# Shaping a minibinder against a Bacillus PrcB C-terminal domain

The surface this binder covers is made mostly of β-strands and their neighbouring loops, with a short helix to one side. It combines hydrophobic side chains, accessible backbone groups and a scattering of charges. It belongs to a PrcB C-terminal domain-containing protein from Bacillus, and the design facing it is a helical minibinder of 90 residues.

Target sequence: MMSKRKIGIMLLLSITTSVFVGCSNENTLMKKDTWTVKELKTQKEIKYELLDESVLNEGDMKSWYEKSSKEKGVHSKTDKEYTYIVIADGKKFTTGYGIELFDVRKANKDIVVGYNVVEPEKNTSIEEKESYPHMILRIKAEDEKIVGKKIKEK

Starting binder: MFYSVEELERKFRESKDPDDRAVILFRLERMLRQAVGVLPPEEQDEYRRRLRAGDNRALDFNAKEFSPRTQRQFDRVAEVLRRLRAAEAQ

Predicted structure:
Amino acid sequence: MMSKRKIGIMLLLSITTSVFVGCSNENTLMKKDTWTVKELKTQKEIKYELLDESVLNEGDMKSWYEKSSKEKGVHSKTDKEYTYIVIADGKKFTTGYGIELFDVRKANKDIVVGYNVVEPEKNTSIEEKESYPHMILRIKAEDEKIVGKKIKEK
Amino acid sequence: MFYSVEELERKFRESKDPDDRAVILFRLERMLRQAVGVLPPEEQDEYRRRLRAGDNRALDFNAKEFSPRTQRQFDRVAEVLRRLRAAEAQ
């Protein structure tokens, strides 16, 4: 990122305070674990494709998918054309969980995936069976960090 | 897992929370964005720009790439979104 040369000279005296005040608020937003959809919409749209597992059924990609889909987190792997993203919430002991993807955005240098975990509805036909709720998507190949943000609904 | 269009409208009308309402509007817009995924990339980009701008002409949209079933579902979502945007703007 290009330094603010005039302001950079003053960095020792006031820029740290100005950075805390958040002139742009982008660094503050990246520190938040939960975003509103209004905050999400302020960031640049990234086109994405939802995939099923059949697209990731060969070679290194299959091995990566099988590991990533079972571990809680937002995982990524980039080939020549695409960055593949798995959003996973880890092992559950019942059926009924899912992932809701809101959008993929670029915030500062980071790629942000806005999502929530959908929990089972009470009083439904829920099986006591291990499950690994996850979602697969891809975007045009990116070298930047991929981070997940939960979306506030209340 | 996915809410029906009718369920989203009911939830919007019952909610007093602006954050809940904003999420519901976002979900409806996402349904429209996903439906146009069958279009050529340049047409998808143009549609997304119009929808983002709040242009209600995006809500009265036909595409030959839509099956009749897809067009009907698109129209249902668009009609609800139009009503809820109007209610939000009063």

All structures and binding effects described here are computed, and none has been measured.

At the start, the binder's second helix supplies most of the interface. Its Val23 and Phe26 rest on target Val37 and Phe102, while its Arg27, Arg30 and Arg33 pair with acidic target side chains. The third helix adds salt bridges to target Glu45 and Lys47. Each step makes one or more changes to the running best, which is initially this design.

## The second and third helices

Step 1 is Asp17Asn/Arg30Leu/Arg52Thr, and the variant is predicted to bind far worse. Binder Arg30 originally pairs with target Glu100 and hydrogen-bonds to the Leu101 backbone, binder Arg52 pairs with target Glu45, and binder Asp17, in a loop, only grazes target Lys154. The variant cannot be placed reliably on the target. Losing the salt bridges may contribute, but the blame cannot be divided among the changes. The starting design stays.

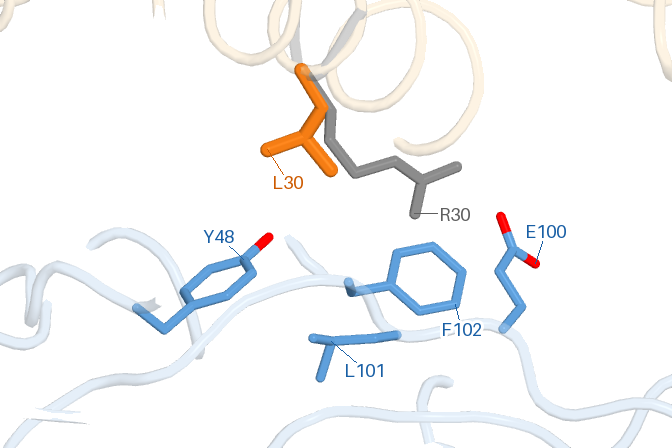
Arg30Leu, laid onto the earlier pose near target Glu100, Leu101 and Phe102, with the old side chain in gray, the new one in orange and target residues in blue. In every panel, a dashed line is a polar contact in that particular model; the description keeps to bonds found in a majority of the models.

In step 2, Asp20Glu/Arg48Tyr, predicted binding is stronger. On the third helix, Arg48 hardly reaches target Glu45, whereas the tyrosine lies against both Glu45 and Lys47. On the second helix, Asp20 brushes target Glu153 and Lys154, and the glutamate makes no lasting contact. A ring resting on the aliphatic stems of charged residues is a plausible source of the gain, although neither change is tested alone. Both are carried forward.

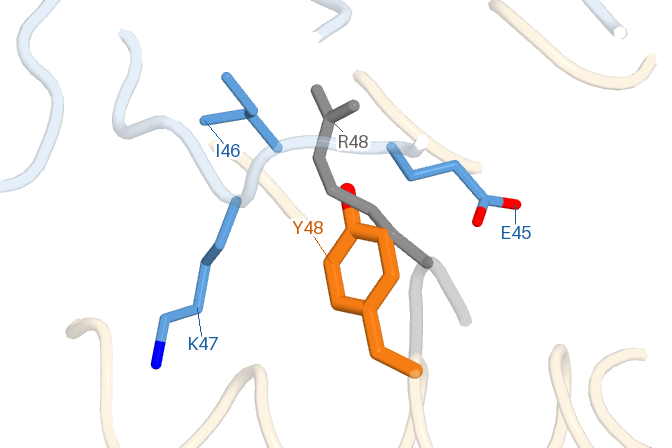
Arg48Tyr beside target Glu45, Ile46 and Lys47, with the old binder laid onto the new pose.

Step 3, Pro41Phe, is predicted to bind better. The proline, early in the third helix, touches target Glu49 and makes a backbone hydrogen bond to Lys47. Phenylalanine reaches a much broader patch, formed by target Lys47, Tyr48, Glu49, Tyr82, Arg138, Ile139 and Lys140, and its backbone bonds to Glu49. Binder Gln44 loses its packing against target Lys47, but burying a large ring among tyrosines and long side chains probably outweighs that. This becomes the running best.

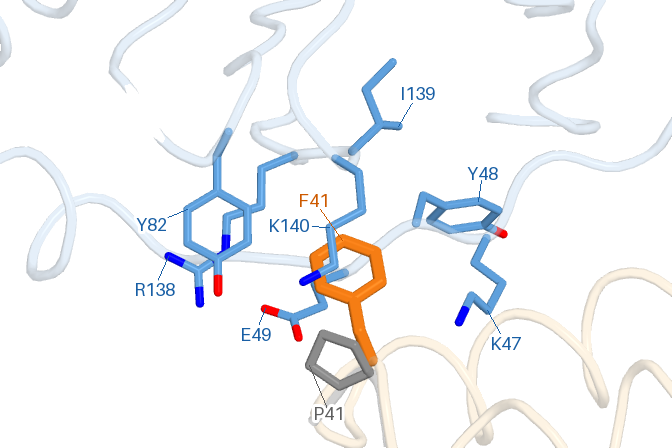
Pro41Phe among target Lys47, Tyr48, Glu49, Tyr82, Arg138, Ile139 and Lys140.

## The acidic patches and the binder's N-terminal loop

With Arg27Phe in step 4, predicted binding is far weaker. Binder Arg27 forms salt bridges with target Glu100 and Glu153 while lying against Phe102. The variant adopts a different pose, with the new ring on target Trp35 and Leu40. Phenylalanine cannot pair with carboxylates, and the rearrangement suggests that the arginine helps hold the second helix in register. Arg27 is retained.

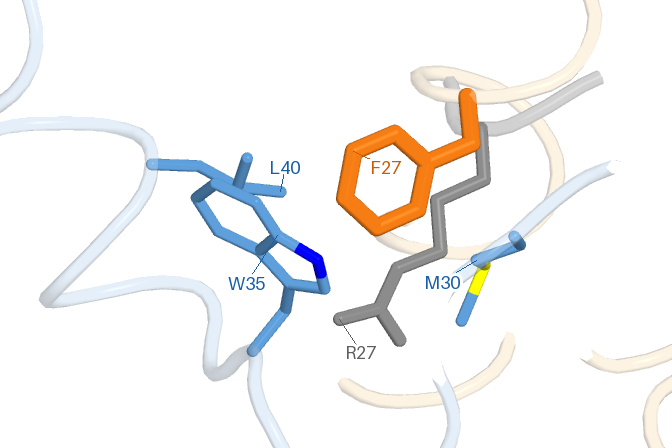
Arg27Phe with target Met30, Trp35 and Leu40, the old binder laid onto the new pose.

Step 5, Arg33Lys, leaves predicted binding about the same. Either side chain pairs with target Asp103 and sits near the like charge of target Arg105. Lysine gives up a hydrogen bond to the target's Phe102 backbone and picks up a salt bridge to its Glu45, which looks like an even trade. The running best is unchanged.

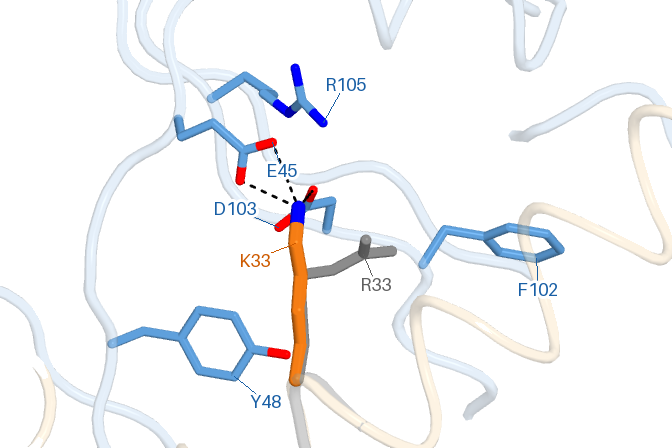
Arg33Lys near target Glu45, Phe102, Asp103 and Arg105.

Step 6 makes Phe2Lys, which is predicted to bind worse. From the binder's N-terminal loop, Phe2 covers target Ile99, Glu100 and Val118, while the lysine merely skims Glu121. The pose shifts and other contacts go, including that of binder Phe26 with target Asp103. In this design the lysine seems to offer nothing in return for the ring's packing, and Phe2 stays.

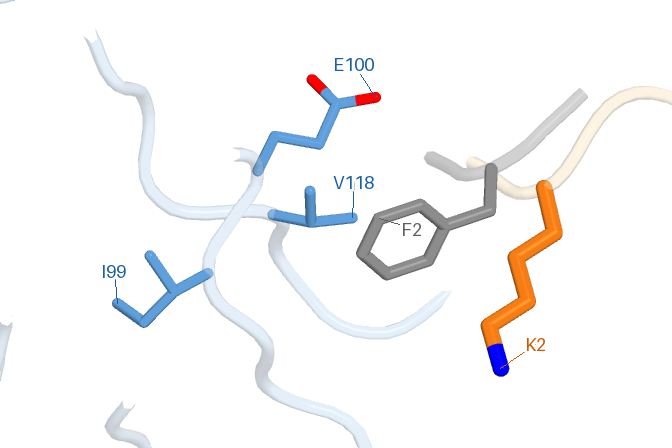
Phe2Lys next to target Ile99, Glu100 and Val118.

Arg27Tyr/Gln34Leu, step 7, is predicted to bind far worse. Binder Gln34, on the second helix, normally touches target Leu50 and hydrogen-bonds to the Leu101 backbone, a bond that a leucine side chain cannot make. The binder settles in a different pose, with its Tyr27 against target Leu29 and Met30 and its Leu34 among target Val21, Tyr48, Leu101 and Phe102. Given step 4, losing Arg27 could be explanation enough, so the leucine's own effect is unknown. Neither change is kept.

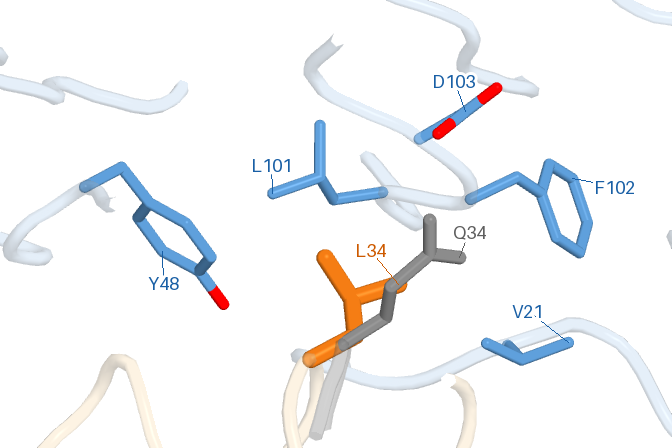
Gln34Leu with target Val21, Tyr48, Leu101 and Phe102, the old binder laid onto the new pose.

Step 8 is Asp19Glu, and predicted binding is essentially unchanged. Near the start of the second helix, the aspartate has only glancing contact with target Lys154, and the glutamate finds no consistent partner. There is apparently little at stake here, and the change is dropped.

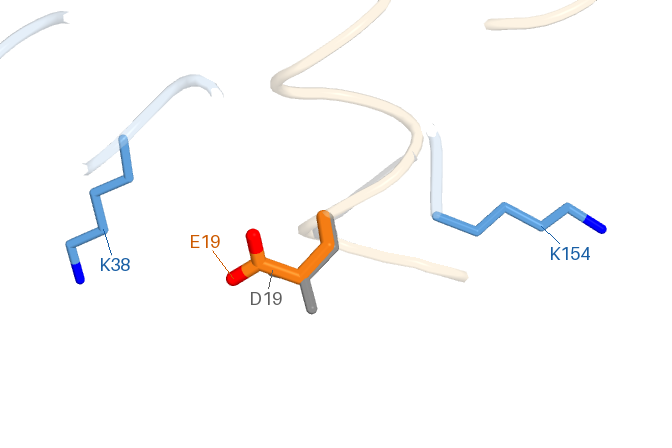
Asp19Glu with target Lys38 and Lys154.

For step 9, Phe2Trp/Asp17Lys/Arg27Thr, predicted binding is far weaker. The tryptophan still meets target Val118 but exchanges Ile99 and Glu100 for Ser18. The lysine loses the aspartate's faint contact with target Lys154. The threonine, short and uncharged, just reaches target Val19 and no longer bridges to Glu100 or Glu153. As the pose shifts, binder Val23 and Phe26 come off target Val37. The missing arginine is again the likeliest cause, though it is not isolated here, and the running best stands.

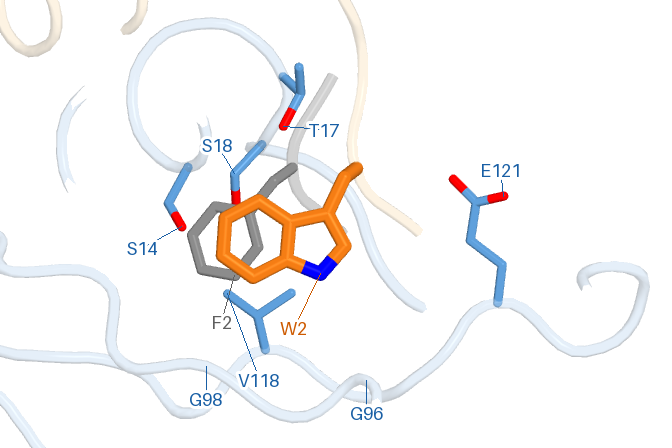
Phe2Trp near target Ser18, Gly98, Val118 and Glu121, with the old binder laid onto the new pose.

## The second helix across target Val37 and Phe102

Step 10, Phe26Ala/Arg30Ser/Val38Leu, is predicted to bind better. Binder Phe26 spreads over target Val37, Leu40, Lys41, Phe102 and Asp103, of which alanine keeps only Val37 and Phe102. Binder Ser30 gives up the arginine's salt bridge to target Glu100 but hydrogen-bonds to the backbone of Leu101 and Phe102. Binder Leu38 reaches target Leu50, where valine had no stable contact.

Elsewhere, binder Phe2, Val23 and Arg27 gain packing on target Gly98, Phe102 and Glu100 respectively. Smaller side chains may let the helix fit more snugly against the strand while leucine extends the hydrophobic contact, but no single change can take the credit. All three enter the running best.

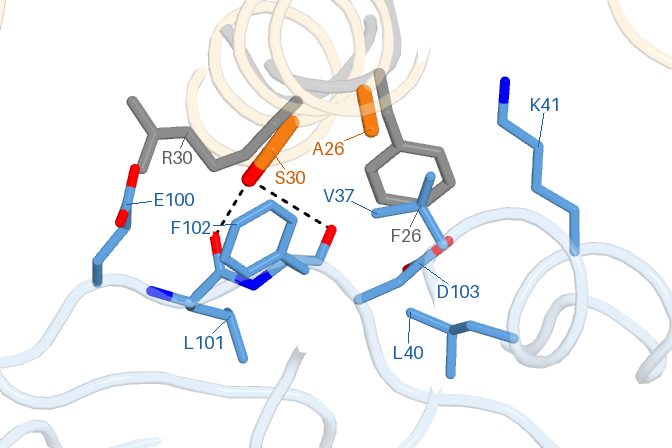
Phe26Ala/Arg30Ser facing target Val37, Leu40, Lys41 and Glu100 through Asp103.

In step 11, Asp19Glu/Ala22Glu, predicted binding stays about level. Binder Asp19, which now rests against target Lys154, becomes a glutamate paired with Lys152. Binder Ala22, at the fringe of target Val37, becomes a glutamate paired with Lys38. Salt bridges at the rim of an interface often do little more than repay the cost of displacing water, which may be the case here. Neither change is adopted.

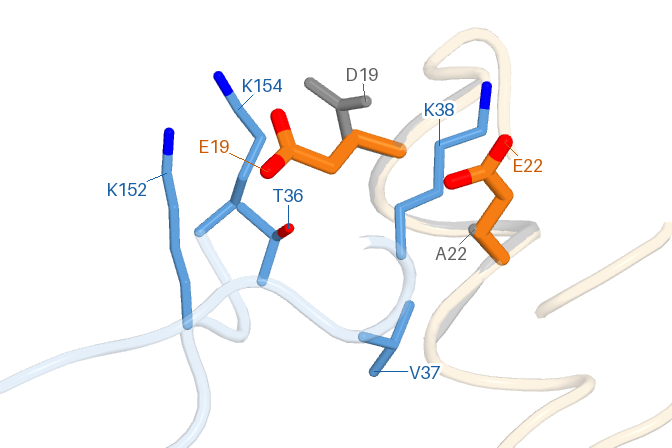
Asp19Glu/Ala22Glu with target Val37, Lys38, Lys152 and Lys154.

Step 12 takes Ala22Glu alone and is predicted to bind about as well as the running best. The longer side chain lies along target Val37 and Lys38, this time without a salt bridge, and the pose shifts. Extra contact at this position seems to be worth little, and alanine remains.

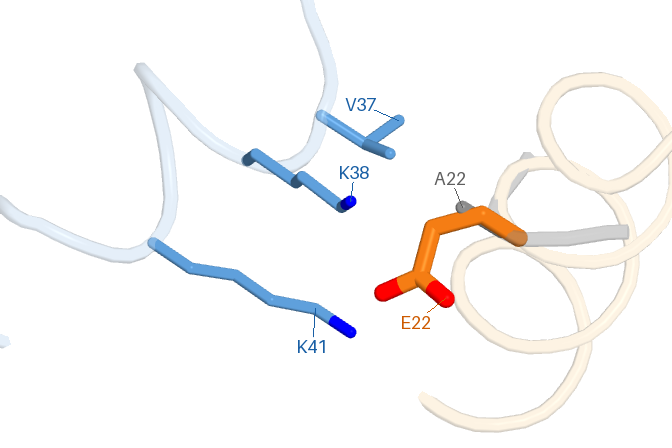
Ala22Glu beside target Val37, Lys38 and Lys41.

Step 13 combines Arg27Lys/Ser30Leu/Gly37Trp, and predicted binding is far weaker. The lysine keeps the salt bridge to target Glu153 but loses the one to Glu100. The leucine touches target Glu100 and lacks the serine's bonds to the strand. Binder Gly37, late in the second helix, bonds backbone to backbone with target Leu50, whereas tryptophan only leans on Tyr48 and Leu50.

The pose shifts, and hydrogen bonds disappear between binder Gln34 and target Leu101, and between binder Phe41 and target Lys47 and Glu49. Added bulk may be prying the chains apart, although its effect cannot be separated from that of replacing Arg27. The variant is discarded.

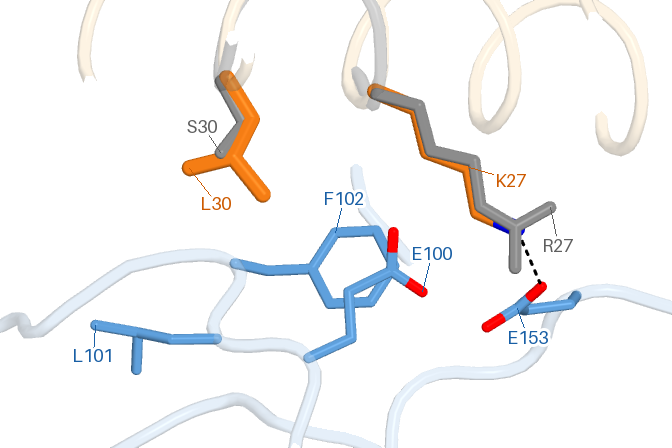
Arg27Lys/Ser30Leu with target Glu100, Leu101, Phe102 and Glu153, the old binder laid onto the new pose.

## Around target Asp103 and Glu100

Asp19Glu/Arg33Lys in step 14 makes no clear difference to predicted binding. The glutamate has a looser contact with target Lys154 than the aspartate does. The lysine preserves the pairing with target Asp103, adds a salt bridge to Glu45 and touches Tyr48, while remaining close to Arg105. As in steps 5 and 8, these charge-preserving swaps appear interchangeable with the originals, and they are not carried forward.

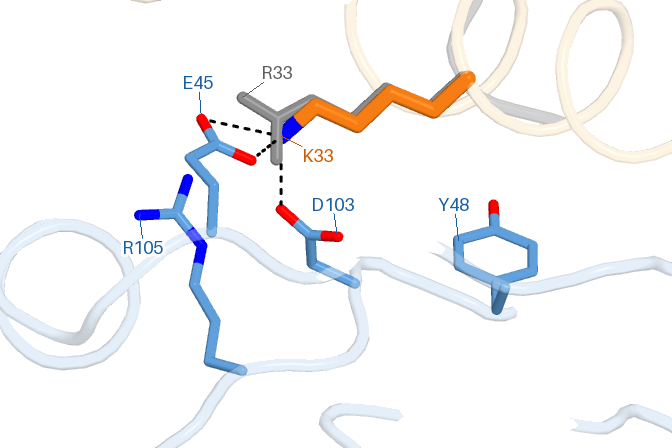
Arg33Lys among target Glu45, Tyr48, Asp103 and Arg105.

Step 15, Phe2Lys/Arg33Lys, is predicted to bind about the same. Binder Lys33 behaves as in the previous step. In a shifted pose, binder Lys2 loses the ring's contacts with target Gly98, Ile99 and Glu100, but holds on to Val118 and pairs with Glu153. That compensation might explain why Phe2Lys is tolerated here and costly in step 6, though the surrounding sequence also differs. The running best stays.

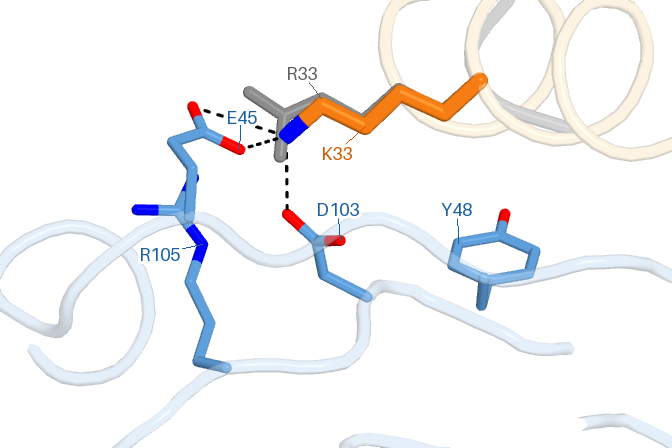
Arg33Lys in this variant, with target Glu45, Tyr48, Asp103 and Arg105.

Step 16 is Arg27Asn/Gly37Tyr, which is predicted to bind far worse. No trustworthy pose emerges, so only the old contacts offer clues. Asparagine lacks the charge and reach with which arginine engages target Glu100 and Glu153, and tyrosine adds bulk where glycine bonds to the target's Leu50 backbone. Either or both could be responsible, and neither is kept.

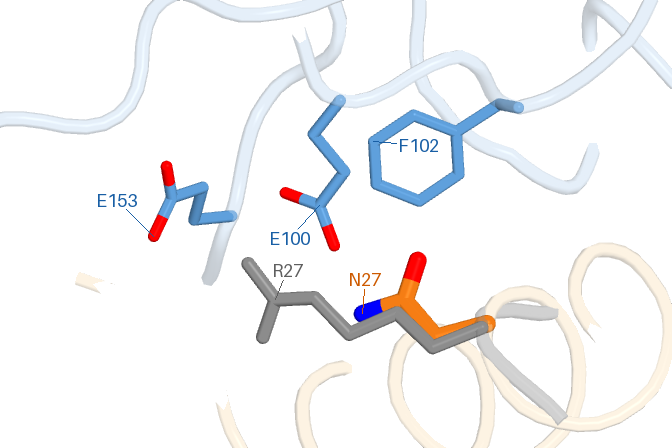
Arg27Asn laid onto the earlier pose, near target Glu100, Phe102 and Glu153.

With Asp19Glu/Glu20Phe/Arg33Thr in step 17, predicted binding is roughly unchanged. Binder position 19 trades contact with target Lys154 for a salt bridge to Lys152, while position 20 only brushes target Glu153 with either side chain. The threonine touches target Tyr48, losing both the attraction to Asp103 and the like-charge approach to Arg105, effects that may offset each other.

The pose shifts, and binder Ser30 loses its bond to the target's Phe102 backbone. Binder Arg27 gives up its packing on target Phe102 and its salt bridge to Glu153, but gains a bond to the Leu101 backbone. The contacts do not fully explain why these losses cost so little. The changes are not adopted.

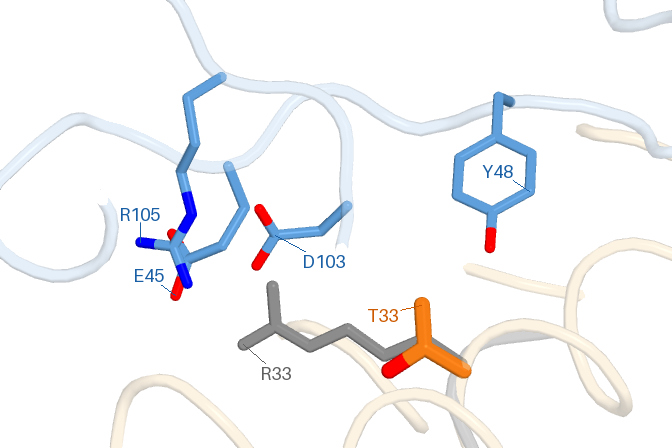
Arg33Thr near target Glu45, Tyr48, Asp103 and Arg105.

## The interface as a whole

The best design overall comes from step 10. It carries Asp20Glu/Phe26Ala/Arg30Ser/Val38Leu/Pro41Phe/Arg48Tyr, has a confidently modelled interface, and is predicted to bind far better than the start.

Final binder: MFYSVEELERKFRESKDPDERAVILARLESMLRQAVGLLPFEEQDEYYRRLRAGDNRALDFNAKEFSPRTQRQFDRVAEVLRRLRAAEAQ

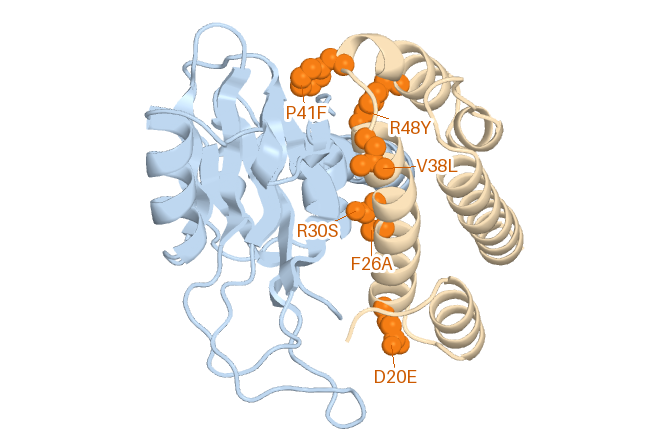
The whole final complex, with the target in pale blue, the binder in pale orange and the side chains that differ from the start as orange spheres.

On the binder's second helix, the predictions favor arginine at position 27, facing target Glu100 and Glu153. Every variant that replaces it, even with lysine, has far weaker predicted binding, although only phenylalanine is tested alone. As a set, they also favor a small residue at 26, a serine at 30 that can bond to the target's backbone, and a leucine at 38 against target Leu50. Binder Gln34 and Gly37 supply further bonds to the target's backbone.

On the third helix, the predictions favor aromatic side chains. The clearest case is binder Phe41, in the patch around target Tyr82 and Ile139, and Tyr48 probably helps over target Glu45 and Lys47. Phenylalanine is also the safer choice at binder position 2, while positions 19, 20, 22 and 33 tolerate variation, and extra salt bridges around them bring no predicted gain.

The main thing to avoid is replacing binder Arg27. Leucine at 30 or 34 and large rings at 37 also deserve caution because they come with lost bonds to the target's backbone, but each appears only alongside other changes, so its own cost remains uncertain.